The starting design was a helical minibinder of 90 residues, directed at the terminase small subunit from Pseudomonas.

Target sequence: MAANKRQASQPSDWDAQLARNTELFFEADRLEQAAYDIIGTSLADAAAWLRFTEAKQVADAKRTEAYQDLMRIRRAMEQERADPRPPKTAEQKKPDGT

Starting design: SLIEKMLEALDKLPDSEAVREMKRELRRARREGASPEELVKALAYVGYSQGKSHALDDLMRNLAMSGNLEDARVVYDAMRARLEERRRRR

Computed backbone of the complex, before any changes:
């Protein structure tokens, strides 16, 4: 709960980045739900399936963005704990997790 | 059964690692007696983590377009329930 935010733990840039990352996953969930709304009353309608496919591609892209962002954050946090050095540039060159 | 219809629908999709993995999971689930709803939830989670979530959507579309609307509806309802449950818990 918010009441224990007064702890002497570091109010770090990581907390803000993780919060924004959580919002990316929430947005991906909203987009995915909207996509399934398209076909919910129209399972036999080929045109609805085309619109669903387009909407689902948008949702999937957002979720991939959220996942890649999370992996970047986790890698940066692990590097800071193992070898605390000057902040690094925010470039990410991860292989896809697909 | 739903699992058998899912396997038949997957046979109509282009061969891919995602499709092969889903077939393996469905055959295992049939042997072990998992409910279709439990399997759909697990496959949706695995499919995203492997970047293959669209295979579940293609399965549902193939069921619907093959005239298996009741089975497509079962898959749809299970996926919607999972999505709504996940949203409520986040």
């Amino acid at each position: 709960m918010a009441a224990n935010k007064r702890q002497a733990s570091q109010p770090s840039d990581w907390d803000a980045q993780l919060a924004r990352n959580t919002e990316l996953f929430f947005e991906a969930d909203r987009l995915e739900q909207a996509a399934y709304d398209i076909i919910g009353t129209s399972l036999a309608d080929a045109a609805a399936w085309l619109r669903f496919t387009e909407a689902k591609q948008v949702a999937d892209a957002k979720r991939t963005e959220a996942y890649q962002d999370l992996m970047r954050i986790r890698r940066a946090m692990e590097q800071e704990r193992a070898d605390p050095r000057p902040p690094k540039t925010a470039e990410q060159k991860k292989p896809d997790g697909t | 059964s739903l699992i058998e219809k899912m396997l038949e629908a997957l046979d109509k999709l282009p061969d891919s690692e995602a499709v092969r993995e889903m077939k393996r999971e469905l055959r295992r689930a049939r042997r072990e007696g998992a409910s279709p709803e439990e399997l759909v939830k697990a496959l949706a989670y695995v499919g995203y983590s492997q970047g293959k979530s669209h295979a579940l959507d293609d399965l549902m579309r193939n069921l619907a377009m093959s005239g298996n609307l009741e089975d497509a509806r079962v898959v749809y309802d299970a996926m919607r329930a999972r999505l709504e449950e996940r949203r409520r818990r986040r």

The binder met the target with its fourth and fifth helices. At the centre, its Met60, Ala64, Met65, Leu69 and Tyr76 covered a largely nonpolar target patch formed by Tyr36, Ile39, Gly40, Leu43, Ala44 and Trp49. Around this, binder Asp57 paired with target Lys56, and binder Arg80, Arg86 and Arg90 reached the target's acidic Asp37, Glu32 and Asp29. All structures and outcomes described here were computed, and none was tested experimentally. Each candidate was made from the best design so far, the baseline, and compared with it.

## Candidate 1: Tyr76Leu

The Tyr76Leu variant was essentially unchanged in predicted binding. Binder Tyr76 had lain against target Tyr36, Ile39 and Gly40 and hydrogen-bonded to the Tyr36 backbone. Leucine kept only the packing with Tyr36 and Ile39, but binder Arg80 picked up a bond to that backbone, perhaps compensating. Tyrosine was retained.

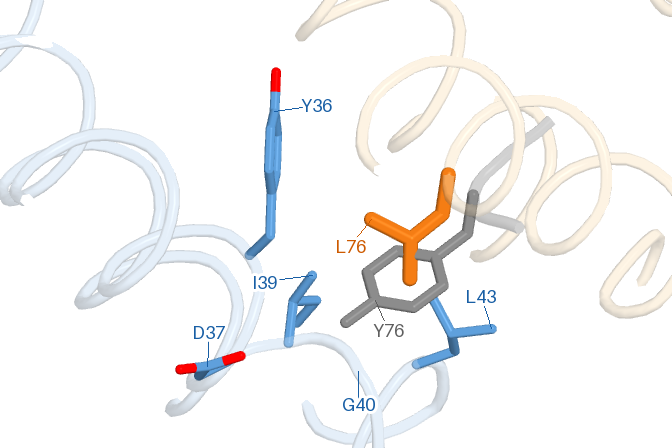
Tyr76Leu beside target Tyr36, Ile39 and Gly40, with the old side chain gray, the new one orange and target residues blue. The close-ups each come from a single predicted structure, whose polar contacts are dashed; the text follows the consensus of the predictions, so the two can differ.

## Candidate 2: Met60Phe, Tyr76Phe, Arg87Ser

With Met60Phe, Tyr76Phe and Arg87Ser, the binder was predicted to bind far worse. It could not be placed reliably, so the new contacts were unknown. The mutations stiffened the binder side chain touching target Tyr36 and Trp49, removed the hydroxyl at 76, and shortened the residue that had bonded to target Gln33. Their effects could not be separated, and the baseline stood.

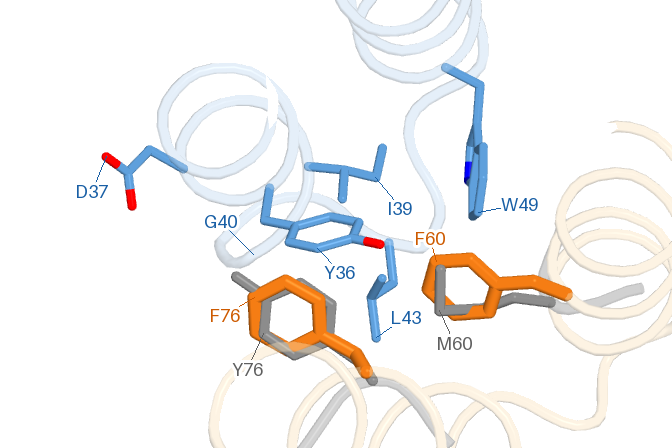
Tyr76Phe and Met60Phe near target Tyr36, Ile39 and Trp49.

## Candidate 3: Leu10Met, His54Arg

Leu10Met and His54Arg brought a predicted enhancement of binding. Neither original residue had held a lasting contact with the target. Binder Met10 still had none, but Arg54, long and positively charged, formed a salt bridge with target Asp60. That bridge was the likeliest cause, although it was not tested alone and binder Leu83 and Arg87 also settled against target Asp29. Both mutations entered the baseline.

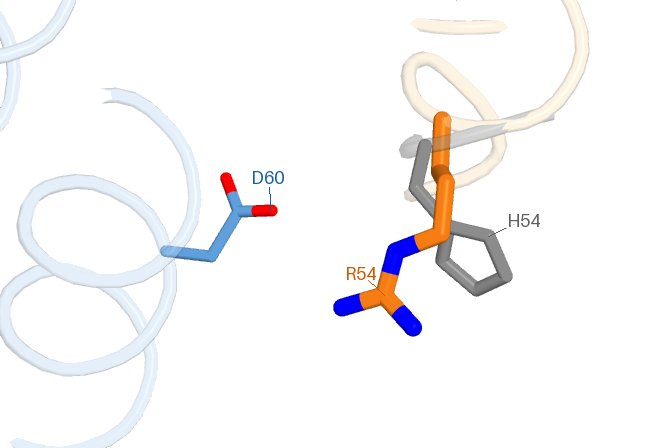
His54Arg beside target Asp60.

## Candidate 4: Arg61Lys, Asn62Asp, Arg88Lys

Set against the baseline, the variant with Arg61Lys, Asn62Asp and Arg88Lys was predicted to be a stronger binder. Binder Lys61 rested on target Trp49 as arginine had, while positions 62 and 88 remained out of contact. The changes lay elsewhere: binder Tyr48 met target Arg63, and binder Gln50 touched target Asp60 and bonded to its backbone, while Leu83 and Arg87 left target Asp29. A small adjustment of fit may have been responsible. All three mutations were carried forward.

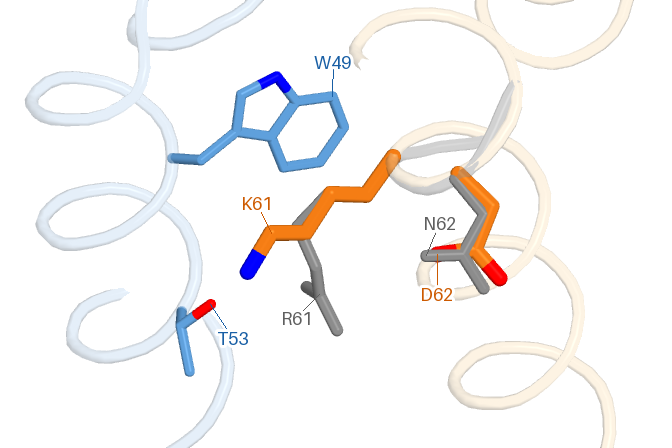
Arg61Lys and Asn62Asp near target Trp49 and Thr53.

## Candidate 5: Gly51Ala

Predicted binding was about the same for Gly51Ala. Alanine generally suits a helix better than glycine, but neither residue engaged the target from this position in the binder's fourth helix. The mutation was not kept.

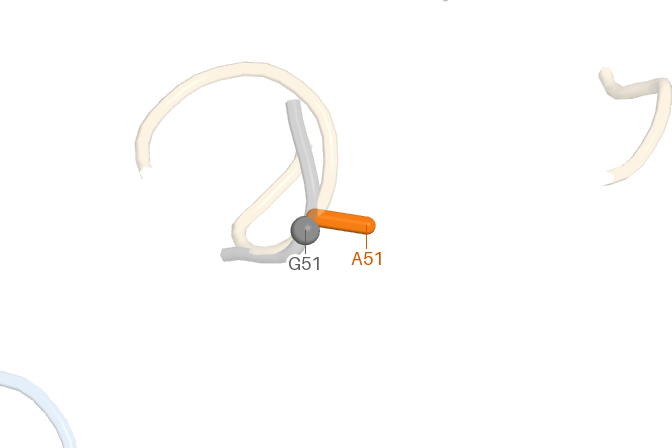
Gly51Ala, with no target residue close enough to be drawn.

## Candidate 6: Ala18Val, Asp77Ser, Leu83Gly

Ala18Val, Asp77Ser and Leu83Gly left the binder with far worse predicted binding. Binder Leu83 had leaned on target Glu32 and Tyr36, and glycine gave up that packing while probably making the helix more flexible. Positions 18 and 77 were out of contact before and after, but could have affected the binder's fold. The set was discarded.

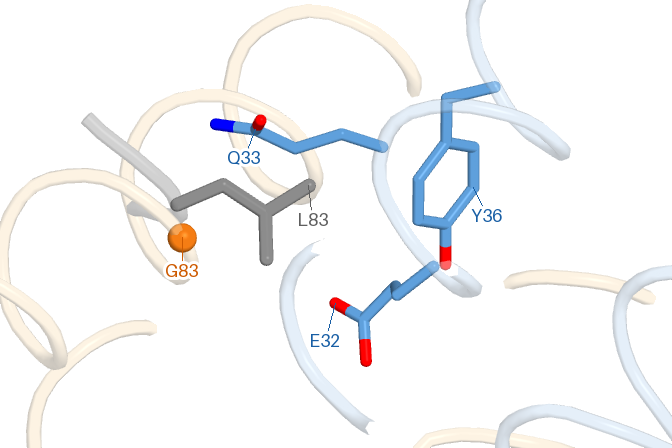
Leu83Gly opposite target Glu32, Gln33 and Tyr36.

## Candidate 7: Ala18Val, Met22Phe, Gly51Ala

The binder was changed by Ala18Val, Met22Phe and Gly51Ala, and a predicted impairment followed. None of these positions touched the target, so the contacts offered no explanation. Since Gly51Ala alone had been neutral, the bulkier residues in the binder's second helix may have disturbed its internal packing. The baseline remained.

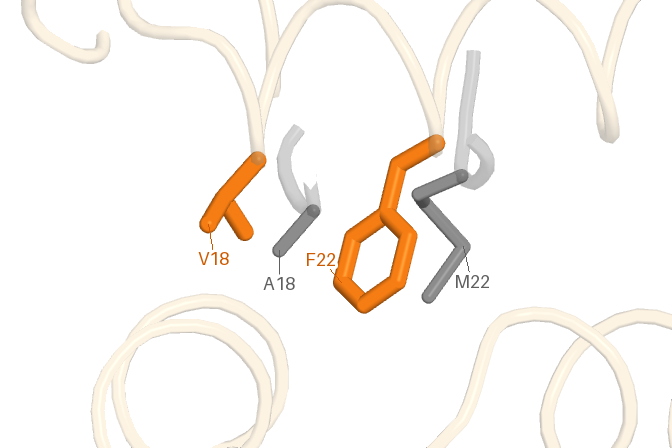
Ala18Val and Met22Phe, with the old binder laid onto the new pose and no target residue near enough to show.

## Candidate 8: Tyr48Leu, Arg73Asn, Arg80Met

The variant with Tyr48Leu, Arg73Asn and Arg80Met was modelled as a far weaker binder than the baseline, and it adopted a different pose. Binder Leu48 lost target Arg63. Arg73 had touched target Leu43 and bonded to the Gly40 backbone, whereas Asn73 bonded to target Arg75. Met80 lay against target Thr64 and Tyr67, having left Tyr36 and Asp37. Removing several anchors together probably cost the binder its original seat, and none of the mutations was kept.

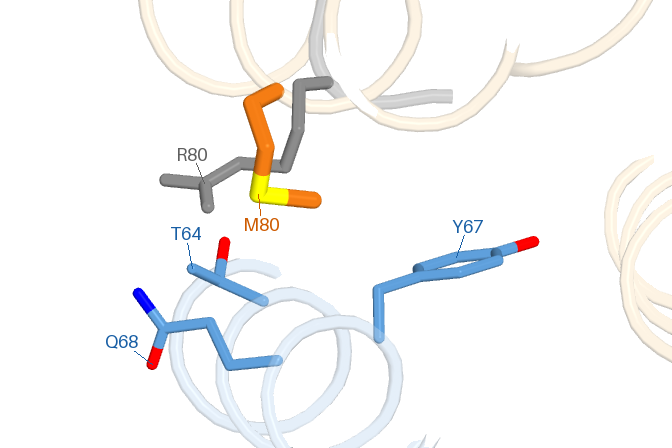
Arg80Met near target Thr64, Tyr67 and Gln68, with the old binder laid onto the new pose.

## Candidate 9: Tyr48Ala, Met65Ile, Ala72Gln

Predicted binding was severely impaired by Tyr48Ala, Met65Ile and Ala72Gln, and no dependable arrangement of the complex emerged. In the baseline, binder Tyr48 met target Arg63, Met65 met target Ala44, and Ala72 just grazed target Leu43. Losing the ring, or crowding the nonpolar patch with branched or longer side chains, could each have contributed. The baseline stood.

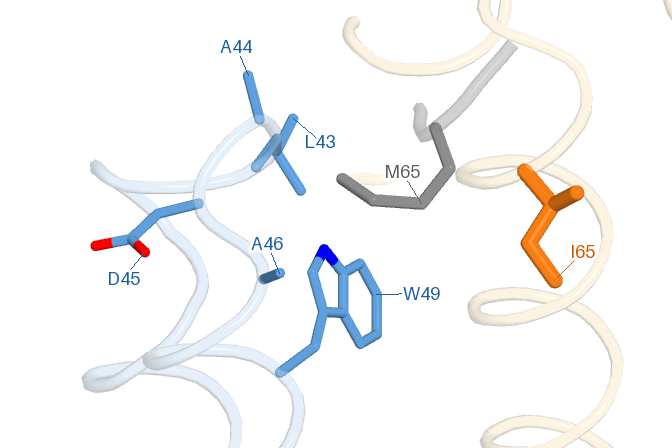
Met65Ile near target Leu43, Ala44 and Trp49, with the variant laid onto the earlier design's pose.

## Candidate 10: Lys52Ile

With Lys52Ile, the binder was expected to bind better. Neither residue made steady contact with the target, so the benefit was presumably indirect, perhaps through firmer packing of the fourth helix. Binder Ala64 gained target Trp49, and Leu83 and Arg87 regained target Asp29, while Leu83 left target Tyr36 and Arg86 lost its bridge to Asp29. This variant became the baseline.

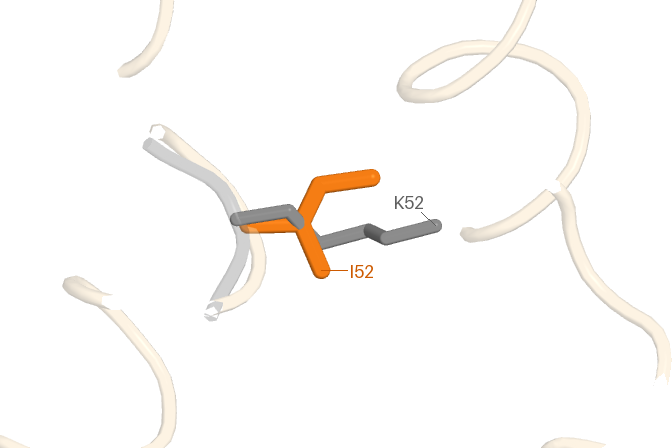
Lys52Ile, with no target residue within drawing range.

## Candidate 11: Met60Trp, Tyr76Phe, Arg90Ser

Met60Trp, Tyr76Phe and Arg90Ser produced a large predicted loss of binding. The pose shifted: binder Trp60 left target Tyr36 for Trp49, Phe52 and Thr53, while Phe76 slid toward target Trp49 and Phe52 without tyrosine's backbone bond. Ser90 lost target Phe26, and the bridge from binder Arg54 to target Asp60 broke. The large indole may have displaced the helices, though Tyr76Phe also accompanied both aromatic replacements of Met60. The set was discarded.

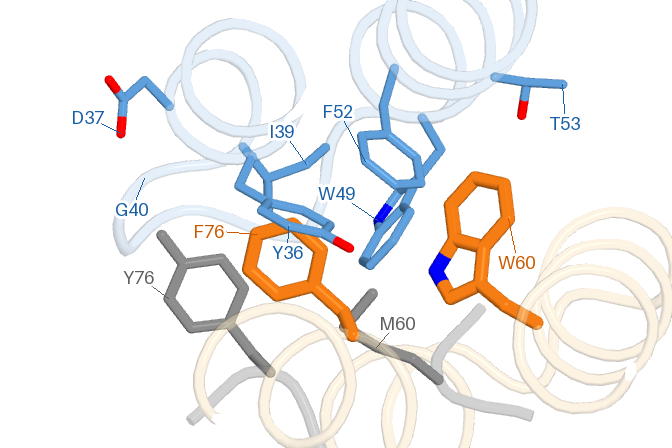
Tyr76Phe and Met60Trp among target Tyr36, Ile39, Trp49, Phe52 and Thr53.

## Candidate 12: Arg54Asn, Leu69Lys, Arg80Met

The variant with Arg54Asn, Leu69Lys and Arg80Met was computed to be roughly equivalent to the baseline. Binder Asn54 traded the salt bridge with target Asp60 for a hydrogen bond to target Lys56. Lys69 lost target Leu43 and Ala44, and Met80 kept target Tyr36 without the Asp37 bridge. New packing of binder Met60 with target Ile39, and Tyr76 with target Leu43, may have offset these losses. Neither bridge appeared indispensable, but the baseline was retained.

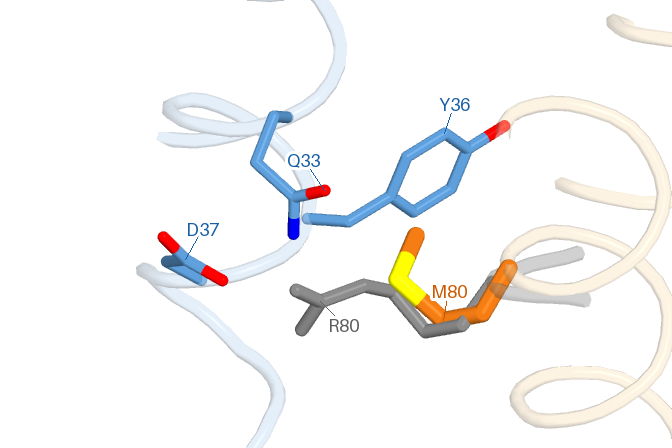
Arg80Met beside target Gln33, Tyr36 and Asp37.

## Candidate 13: Arg80Lys

The Arg80Lys variant showed little change in predicted binding. Like arginine, the binder's lysine laid its chain against target Tyr36 and offered a positive tip to target Asp37. Either residue seemed to serve, and arginine stayed.

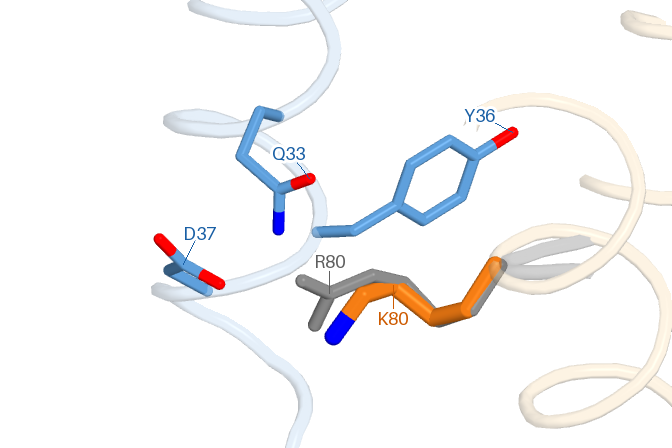
Arg80Lys beside target Gln33, Tyr36 and Asp37.

## Candidate 14: Tyr48Phe, Lys61Asp, Tyr76Gln

With Tyr48Phe, Lys61Asp and Tyr76Gln, the binder ended up with poorer predicted binding. Binder Phe48 did not hold target Arg63, although Asp61 still touched target Trp49. Gln76 bonded to the backbone of target Tyr36 and Gly40 but lacked the ring's packing, and binder Met65 lost target Ala44 and Trp49. Because leucine had been tolerated at 76, nonpolar contact may have mattered more there than hydrogen bonding. The mutations were not kept.

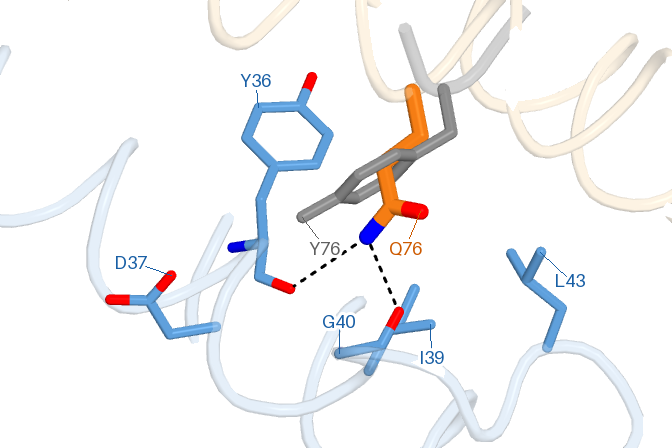
Tyr76Gln near target Tyr36, Ile39 and Gly40.

## Candidate 15: Tyr48Val, Arg80Asp

Tyr48Val and Arg80Asp led to a predicted weakening of binding. Binder Val48 lost target Arg63. Asp80 bonded to target Gln33, but gave up target Tyr36 and placed a negative charge beside target Asp37. Repulsion was a plausible cause, though inseparable from the loss of the tyrosine. The baseline stood.

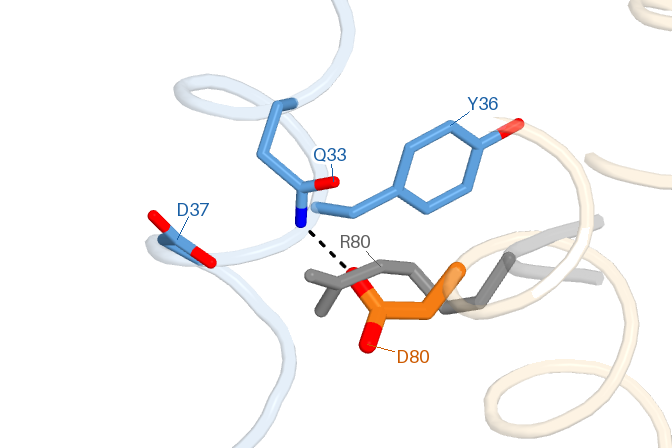
Arg80Asp beside target Gln33, Tyr36 and Asp37.

## Candidate 16: Tyr48Lys

Against the baseline, the Tyr48Lys variant was predicted to be a weaker binder. Tyrosine in this binder loop had rested against target Arg63, a natural partner for an aromatic ring, whereas the like-charged lysine made no lasting contact. Binder Asp57 also lost packing with target Tyr36, and Met65 with target Trp49. This lone mutation suggested that Tyr48 helped to seat the binder, and tyrosine was retained.

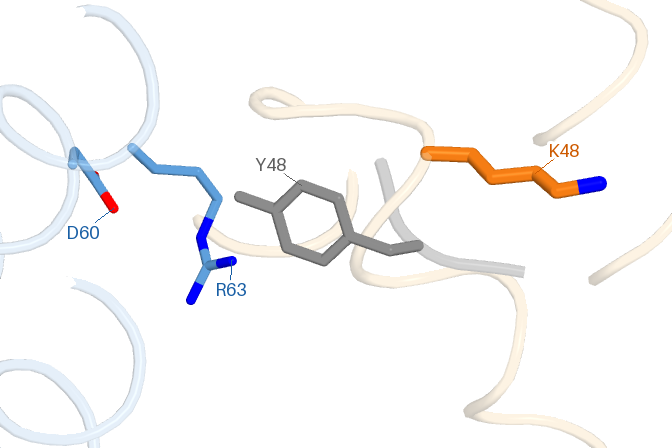
Tyr48Lys near target Asp60 and Arg63.

## Candidate 17: Ala64Gly, Leu83Tyr, Arg90Pro

Predicted binding fell sharply with Ala64Gly, Leu83Tyr and Arg90Pro, and the binder's placement became uncertain. Binder Ala64 had fitted against target Leu43 and Trp49, Leu83 against target Asp29, Glu32 and Gln33, and Arg90 against target Phe26. Glycine removed a methyl group, tyrosine added bulk and proline constrained the chain's end, but none could be singled out. The set was discarded.

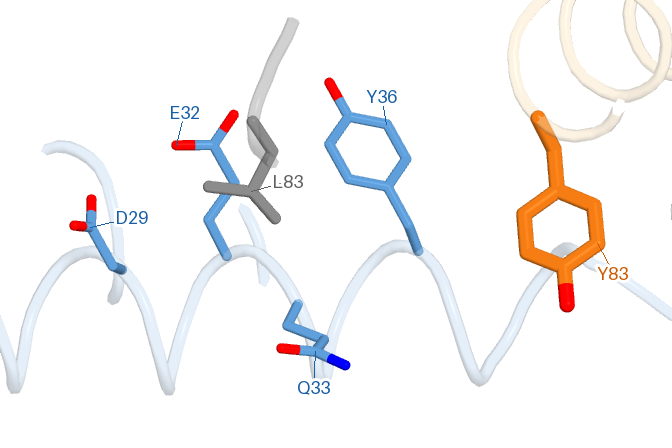
Leu83Tyr near target Asp29, Glu32, Gln33 and Tyr36, with the variant laid onto the earlier design's pose.

## What the predictions favored

The best design was candidate 10, carrying Leu10Met, Lys52Ile, His54Arg, Arg61Lys, Asn62Asp and Arg88Lys. It was predicted to bind far better than the start, with a confidently modelled interface.

Final design: SLIEKMLEAMDKLPDSEAVREMKRELRRARREGASPEELVKALAYVGYSQGISRALDDLMKDLAMSGNLEDARVVYDAMRARLEERRKRR

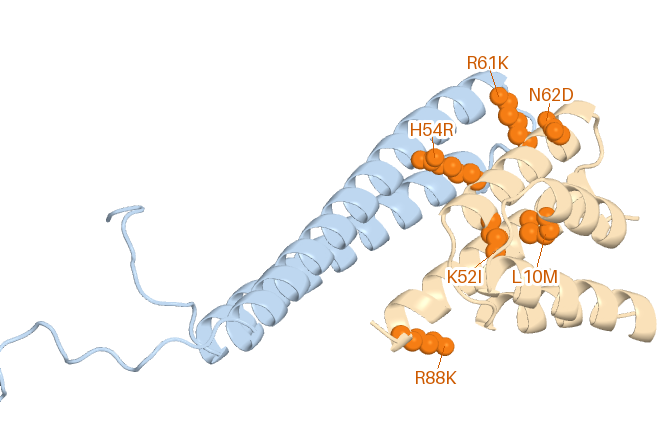
The final complex, with the target pale blue, the binder pale orange and side chains that differ from the start as orange spheres.

The predictions favored keeping a nonpolar centre over target Tyr36, Ile39, Leu43, Ala44 and Trp49: flexible methionines at binder positions 60 and 65, a small alanine at 64, and tyrosine or leucine at 76. Binder Arg73 secured the target's Gly40 backbone, and Leu83 covered the stretch from Asp29 to Gln33. Every replacement of binder Tyr48 lost target Arg63 or a reliable pose and fared worse, although only lysine was tested alone.

At the rim, the favored design matched charges, with binder Asp57 facing target Lys56, Arg54 facing Asp60, Arg86 facing Glu32, and arginine or lysine at 80 facing Asp37. The bridges at 54 and 80 appeared replaceable, and isoleucine at 52 helped without touching the target. The changes to avoid, on evidence from combined mutations only, were aromatic bulk at binder position 60, a polar side chain at 76, an acid at 80, glycine at 64 or 83, and larger residues at 18 and 22.